# Changing a nanobody against a Flavobacteriaceae SAP domain-containing protein

The target is a SAP domain-containing protein from Flavobacteriaceae, or possibly one domain of it. Its site consists mostly of strands, bordered by loops and a short helical segment.

Target sequence: MNKVYKYQTDFDQIKNICNCPQSEYFEYSEKESFRFVFSDNAHPNNFLPPAKINPKRFLSKSELERCEALGLSMYGKKSGAIDKFNDLIATFKNFKKVIGTHIAIGIIEKEDGHITDEDEITHFDMYEFKDIDLSKKFNIIEEL

Starting nanobody (VHH), 112 residues: EVQLVESGGGLVQAGGSLRLSCVASGIDVSRGIRAWYRQPPGNERDWVATIVLKSTYYADSVKGRFTVSRDNAKNTLYLQMNSLEPEDTATYYCWDNANQIWGQGTLVTVSS

Predicted complex (target, then binder):
């Protein structure tokens, strides 16, 4: 069966790379996942990828960058999210205003979407399938 | 149909303790992520505690004083509140994120 991504129309516009979103995905059944969120459950940015938050920012970027910006950034461990937060404070004056004020945990399932493999701080990207609402699967666990 | 019913609220003096219960129906409380929130009078709803499998997480304002737990046999989520302060006065809600549903709330009033 063909999988249909939530942002399939955006992916269809990325014509010159054969792996957008990643054609090789990391197999999982259930995965504990951590994401930066704002404390208001209805905050529009909590589960929007960067290319949907600010589409104009990515018009001049490479196709690979545009593809990656359609994914939701997540972490496999809370410690990885904290490490990234510390790096971001050092770099961005308004980090909390842009990315979030809290860390939330969710349990994502293989039916929710495809993911990339984790990097050294456990960062990975999540590409939601159509009709999935990840906001229903995440709860706050820490104030930043 | 998913329902969440909180109970155990009441009036308590500062330094006292209360145990809140949230009885769930239509969902299995042993699965997923469960959370407590509170809404102080005239204020927004604030996150209090979350339980995921065996792990528990707390807002800084309640850490060390509150304990979230669950009893799978009774399909019930608990919030044990110790060393209560007047600032803990709020309506307390349990929350099921998957179904986007709150309970009716239980009022806790902490007098000085």
């Amino acid at each position: 069966m063909n999988k249909v991504y939530k942002y399939q129309t955006d992916f269809d516009q990325i014509k010159n790379i054969c792996n957008c979103p990643q054609s090789e995905y990391f197999e999982y059944s259930e995965k504990e996942s951590f994401r930066f969120v704002f404390s208001d459950n209805a905050h529009p940015n909590n589960f929007l990828p960067p290319a949907k938050i600010n589409p104009k920012r990515f018009l001049s970027k490479s196709e690979l960058e545009r593809c990656e910006a359609l994914g939701l950034s997540m972490y496999g461990k809370k410690s990885g999210a904290i490490d990234k937060f510390n790096d971001l404070i050092a770099t961005f004056k308004n980090f909390k205003k842009v990315i979030g004020t809290h860390i939330a945990i969710g349990i994502i399932e293989k039916e929710d979407g495809h993911i990339t493999d984790e990097d050294e701080i456990t960062h990975f990207d999540m590409y939601e399938f159509k009709d999935i609402d990840l906001s229903k699967k995440f709860n706050i666990i820490e104030e930043l | 149909e998913v329902q969440l019913v909180e109970s155990g609220g009441g009036l308590v003096q500062a330094g006292g303790s209360l145990r809140l219960s949230c009885v769930a129906s239509g969902i299995d409380v042993s699965r997923g992520i469960r959370a407590w929130y509170r809404q102080p009078p005239g204020n927004e709803r604030d996150w209090v505690a979350t339980i995921v499998l065996k792990s528990t997480y707390y807002a800084d304002s309640v850490k060390g004083r509150f304990t979230v737990s669950r009893d799978n046999a009774k399909n019930t989520l608990y919030l044990q509140m110790n060393s209560l302060e007047p600032e803990d006065t709020a309506t307390y809600y349990c929350w099921d994120n998957a179904n986007q549903i709150w309970g009716q709330g239980t009022l806790v009033t902490v007098s000085s």

No binding is measured here: every structure and outcome is a computed prediction. Residues are numbered sequentially along each chain, not by an antibody scheme. Each mutant is made from, and compared with, the best design so far, called the incumbent.

## Y57H

The first change is at binder Tyr57, in CDR2. The starting design cannot be placed reliably on the target, so this tyrosine has no contacts to describe.

The predicted effect of Y57H on affinity is beneficial, and the mutant becomes the incumbent. His57 rests against target Phe34, Ile105 and Ile141. Its smaller ring may fit this hydrophobic patch better.

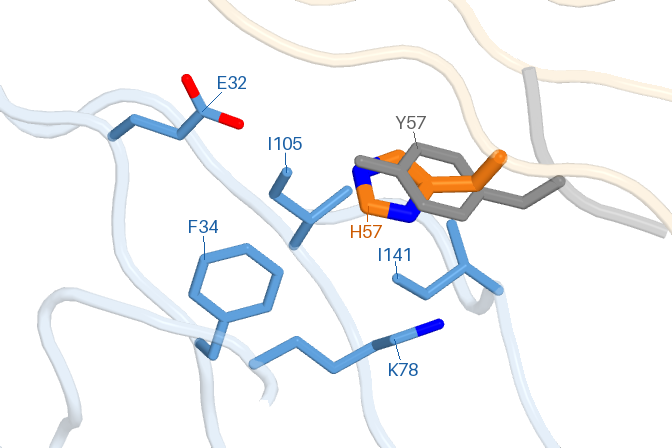
Y57H, with the old side chain in gray, the new one in orange, and target residues including Phe34, Ile105 and Ile141 in blue. Each close-up shows one of several predicted models, with close polar atoms joined by dashes; the text follows the consensus of the predictions, so the two can differ.

## V52L

Binder Val52, also in CDR2, lies against target Glu32, Ile105 and Ile107.

As far as predicted binding goes, V52L is strongly detrimental. The mutant has no dependable pose. Leucine is also hydrophobic but reaches farther, so the space may suit only a compact side chain.

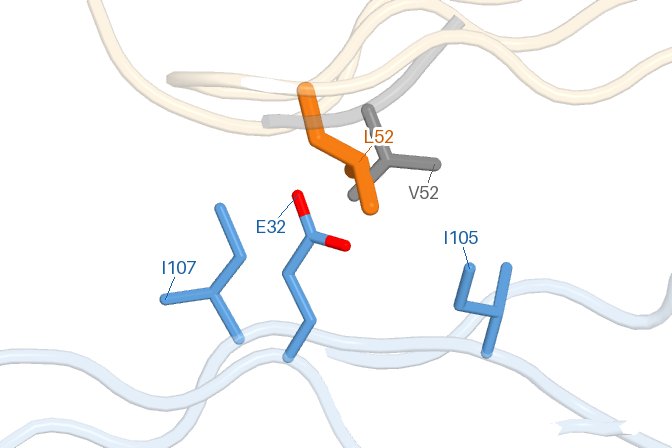
V52L beside target Glu32, Ile105 and Ile107.

## L53R

The neighboring CDR2 residue, Leu53, packs against target Ile107.

When L53R is modeled, it appears to enhance binding, and it is carried forward. Arg53 only grazes Ile107, and the pose shifts. Binder Ile33 leaves target Gly106 and Ile107, and binder Val52 leaves Glu32. Meanwhile, framework Tyr37 gains a hydrogen bond to target Asn41, and framework Trp47 packs against target Ile140 and hydrogen-bonds to its backbone. The benefit probably comes from this repositioning.

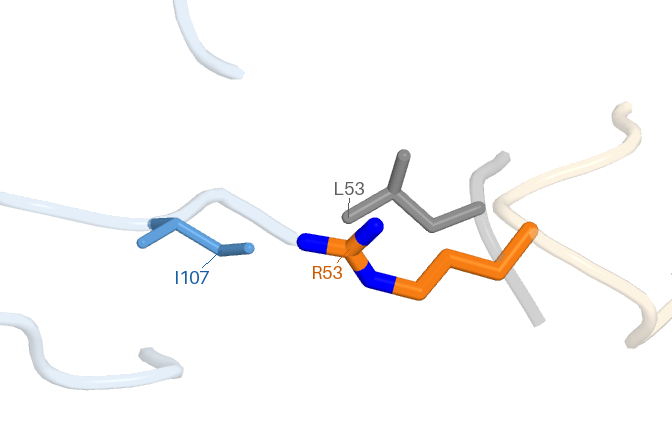
L53R near target Ile107, with the old binder laid onto the new pose.

## A59H/N97Y

Binder Ala59, in CDR2, just brushes target Glu143. In CDR3, Asn97 hydrogen-bonds to the backbone of target Ser135, Lys136 and Phe138, and packs against Lys136 and Asn139.

Checked in silico, A59H/N97Y looks like a major downgrade. No reliable pose remains. A tyrosine ring may be too large so near the target backbone, but either change could be responsible.

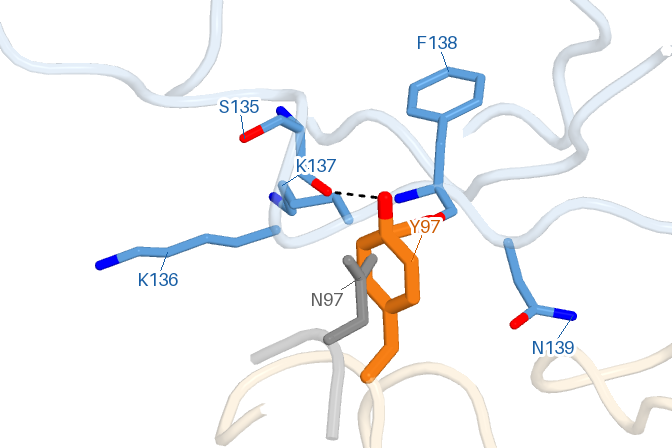
N97Y beside the target segment from Ser135 to Asn139.

## A59L/N97S

This mutant alters the same binder residues: Ala59 near target Glu143, and Asn97 against the segment around Lys136.

The expected effect of A59L/N97S on affinity is beneficial, and both changes join the incumbent. Leu59 packs against target Glu143. Binder Trp47 and Asp60 lose contact with that glutamate, which costs Asp60 a backbone hydrogen bond but separates like charges. Ser97 keeps the packing and backbone hydrogen bond with target Lys136 and adds a hydrogen bond to Asn139. Either relief of repulsion or a better fit at 97 could explain the gain.

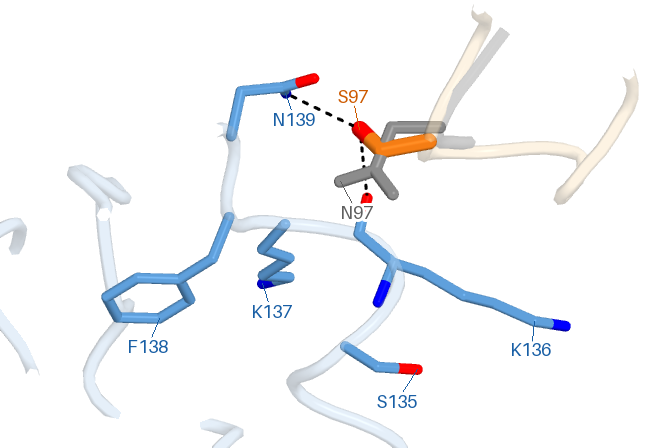
N97S with target Ser135, Lys136, Phe138 and Asn139.

## H57Q/W95L

In the incumbent, His57 packs against target Ile141, and Trp95 of CDR3 against target Asn41.

For predicted binding, H57Q/W95L is severely detrimental. The binder can no longer be placed with confidence. Both changes remove a flat ring that may support the interface, and their effects cannot be separated here.

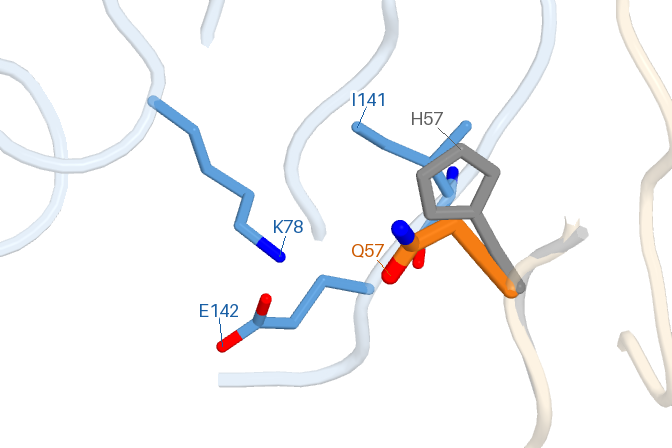
H57Q near target Lys78, Ile141 and Glu142, with the mutant laid onto the earlier design's pose.

## S97N

This change restores asparagine while keeping Leu59. Binder Ser97 hydrogen-bonds to target Asn139 and the backbone of Lys136.

Modeled alone, S97N appears to impair binding greatly. Asn97 still bonds to the Lys136 backbone but merely packs against Asn139. Nearby, binder Ala98 and Gln100 lose their hydrogen bonds to the backbone of target Lys136 and Ser135, respectively. Serine's small size may let the whole loop settle against the target.

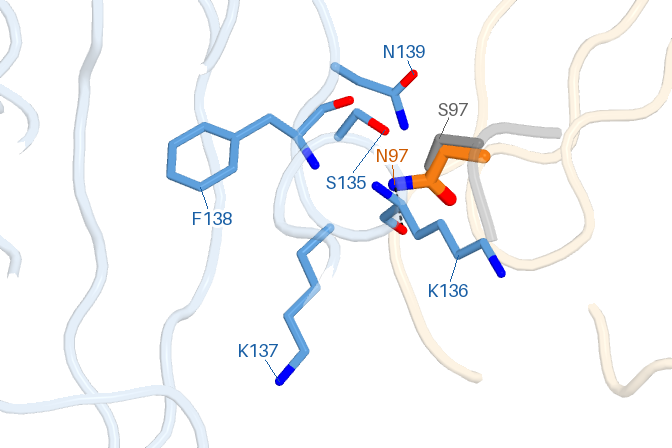
S97N beside target Ser135, Lys136 and Asn139.

## R34Y/S97N

Binder Arg34, in CDR1, has no persistent target contact. Its change is paired with the same replacement of Ser97, the partner of target Lys136 and Asn139.

In silico, R34Y/S97N looks like a large downgrade. Tyr34 has no lasting contact either. Asn97 bonds to the backbone of target Ser135, Lys136 and Phe138, binder Thr50 and Trp95 gain hydrogen bonds to Asn139, and Arg53 packs against Ile107. However, binder Ala98 loses its bond to Lys136, Leu59 leaves Glu143, and Trp95 leaves Asn41. Extra hydrogen bonds apparently cannot make up for the disturbed fit.

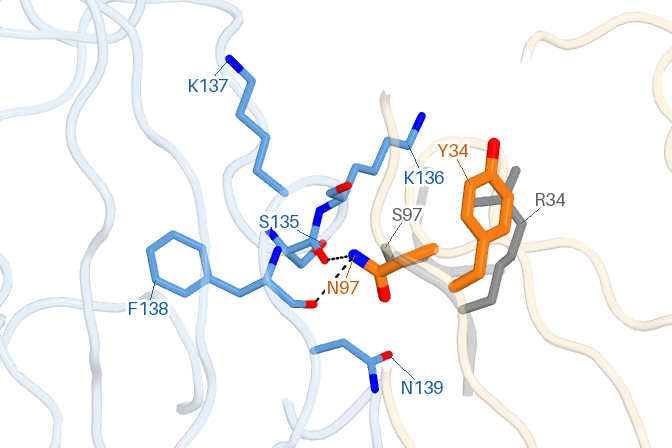
S97N in the R34Y/S97N mutant, with target residues Ser135 to Asn139.

## L59A

Binder Leu59, which lies against target Glu143, returns to alanine while Ser97 stays.

Essentially no effect on affinity is expected from L59A, so the incumbent keeps leucine. Ala59 scarcely reaches Glu143, and binder Asp60 regains both its backbone hydrogen bond to that residue and the unfavorable closeness of charges. Together with S97N, this result credits the earlier A59L/N97S gain to serine.

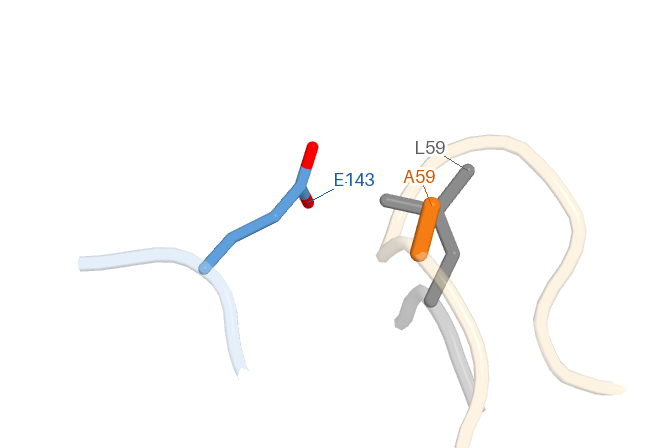
L59A next to target Glu143.

## W95L

Binder Trp95, which packs against target Asn41, is now changed by itself.

As far as modeled binding goes, W95L is highly detrimental. Leu95 makes only glancing contact with target Asn41 and Asn139. Binder Ile33 gains packing against Ile105, but Ser97 and Gln100 lose their bonds to the target backbone. The broad indole ring probably both covers Asn41 and braces CDR3.

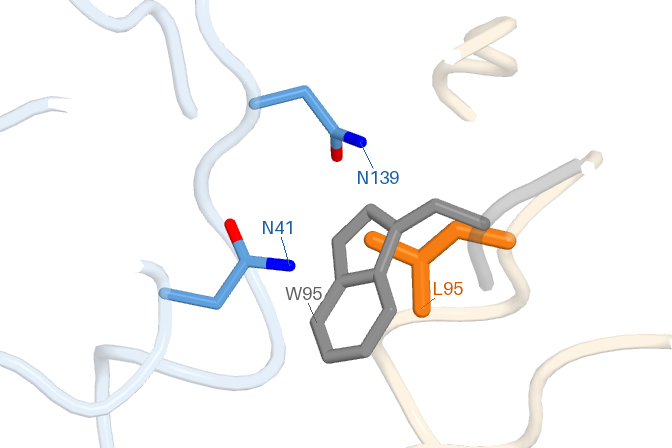
W95L with target Asn41 and Asn139.

## H57R

This single change replaces binder His57, whose ring sits against target Ile141.

In the model, H57R appears to impair binding severely. No trustworthy pose emerges. A long, charged side chain may suit the hydrophobic patch poorly, especially with target Lys78 nearby. Since tyrosine also gives no reliable pose, a compact ring seems to be preferred.

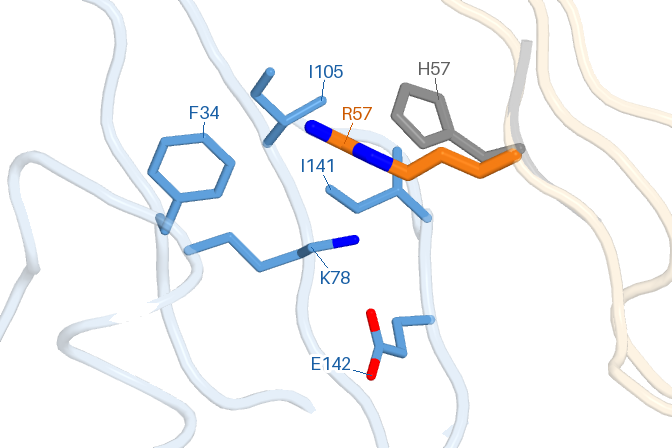
H57R near target Phe34, Lys78, Ile105 and Ile141, with the mutant laid onto the earlier design's pose.

## L59F

Here an aromatic ring replaces binder Leu59 at its contact with target Glu143.

Checked computationally, L59F looks like a downgrade. Phe59 still packs against Glu143, so the contacts do not explain the loss. Alanine and leucine perform alike, which suggests that the ring is too bulky or rigid.

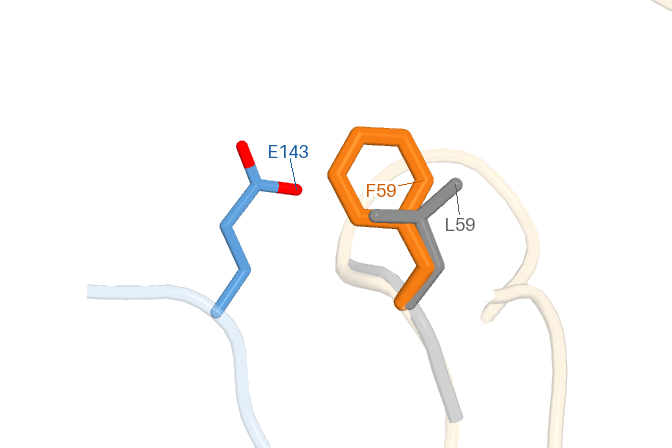
L59F next to target Glu143.

## S97R

Binder Ser97, hydrogen-bonded to target Lys136 and Asn139, becomes arginine.

The predicted effect of S97R on affinity is strongly detrimental. The complex loses its well-defined pose. Arginine probably overfills a space that seems tight even for asparagine, and it brings positive charge near target Lys136.

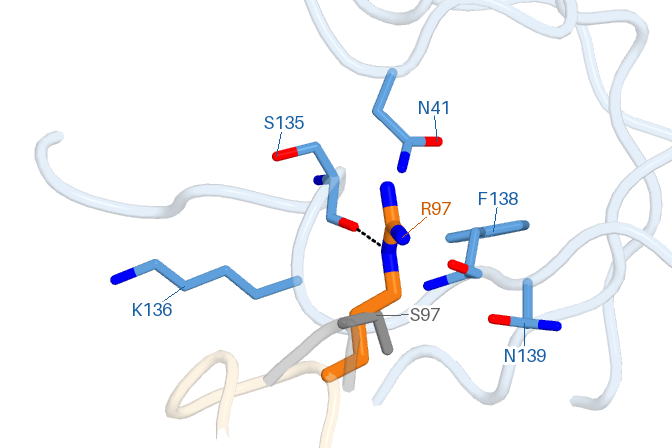
S97R with target residues including Ser135, Lys136 and Asn139.

## H57L/Q100Y

Binder His57 contacts target Ile141. Gln100, in CDR3, hydrogen-bonds to the backbone of target Ser135 and packs against Lys136.

Where predicted binding is concerned, H57L/Q100Y is very detrimental. The model finds no convincing placement. Leucine lacks histidine's flat, polar ring, and tyrosine may be unable to reproduce glutamine's hydrogen bond. Neither change can be blamed alone.

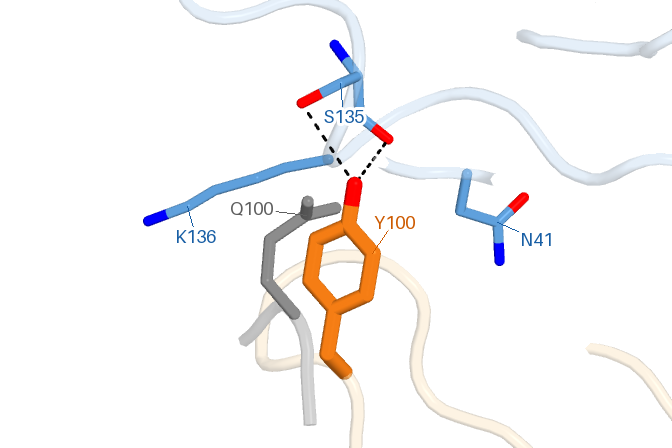
Q100Y near target Asn41, Ser135 and Lys136.

## W95D/S97Y

Both changes fall in CDR3, where Trp95 covers target Asn41 and Ser97 bonds to Lys136 and Asn139.

The modeled W95D/S97Y mutant appears to bind far more weakly. Its position on the target is uncertain. Losing the large ring at 95 and adding bulk at 97 both echo earlier losses, though their separate shares are unknown.

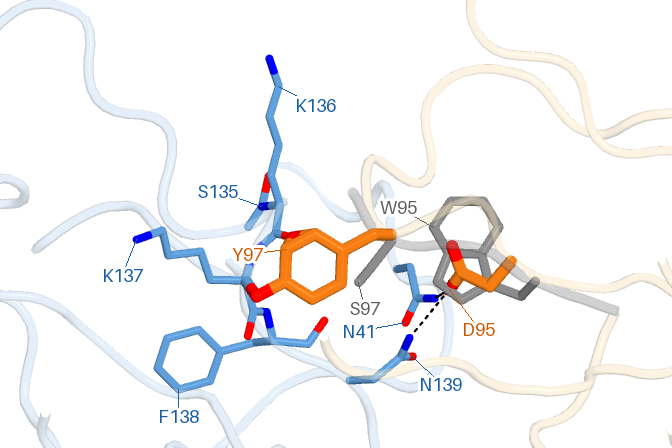
W95D/S97Y with target Asn41 and residues Ser135 to Asn139.

## The best design

The best design is L53R/Y57H/A59L/N97S. It is predicted to bind far better than the start, with moderate confidence in the interface.

Final sequence: EVQLVESGGGLVQAGGSLRLSCVASGIDVSRGIRAWYRQPPGNERDWVATIVRKSTHYLDSVKGRFTVSRDNAKNTLYLQMNSLEPEDTATYYCWDSANQIWGQGTLVTVSS

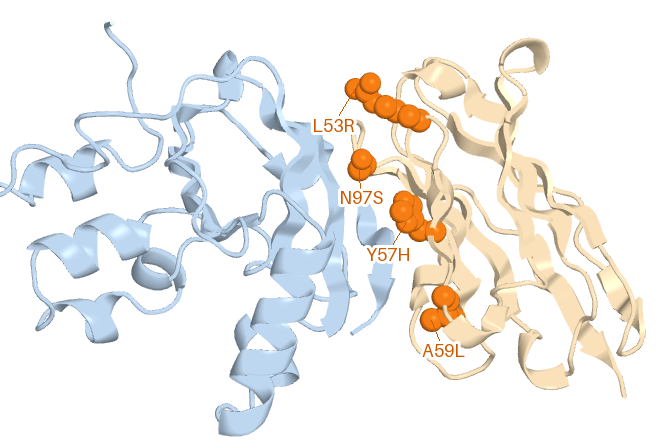
The whole final complex, with the target in pale blue, the binder in pale orange, and side chains that differ from the start as orange spheres.

## What this target wants from a binder

The predictions favor a CDR3 that lies close to the target backbone at Ser135 and Lys136. That means a small hydrogen-bonding serine at binder position 97, supported by the Ala98 backbone and Gln100, and a broad tryptophan at 95 against target Asn41.

In CDR2, they favor compact residues against the hydrophobic strands: Val52 on target Ile105 and His57 on Ile141. Arginine is preferred to leucine at 53, apparently through its effect on the pose, while 59 accepts alanine or leucine. Binder Trp47 and Thr50 bond to the target Ile140 backbone, Tyr37 bonds to Asn41, and Ile33 packs against Asn139, although none of these positions is varied.

The modeled results argue against leucine at 52 or 95, tyrosine or arginine at 57, phenylalanine at 59, and residues larger than serine at 97.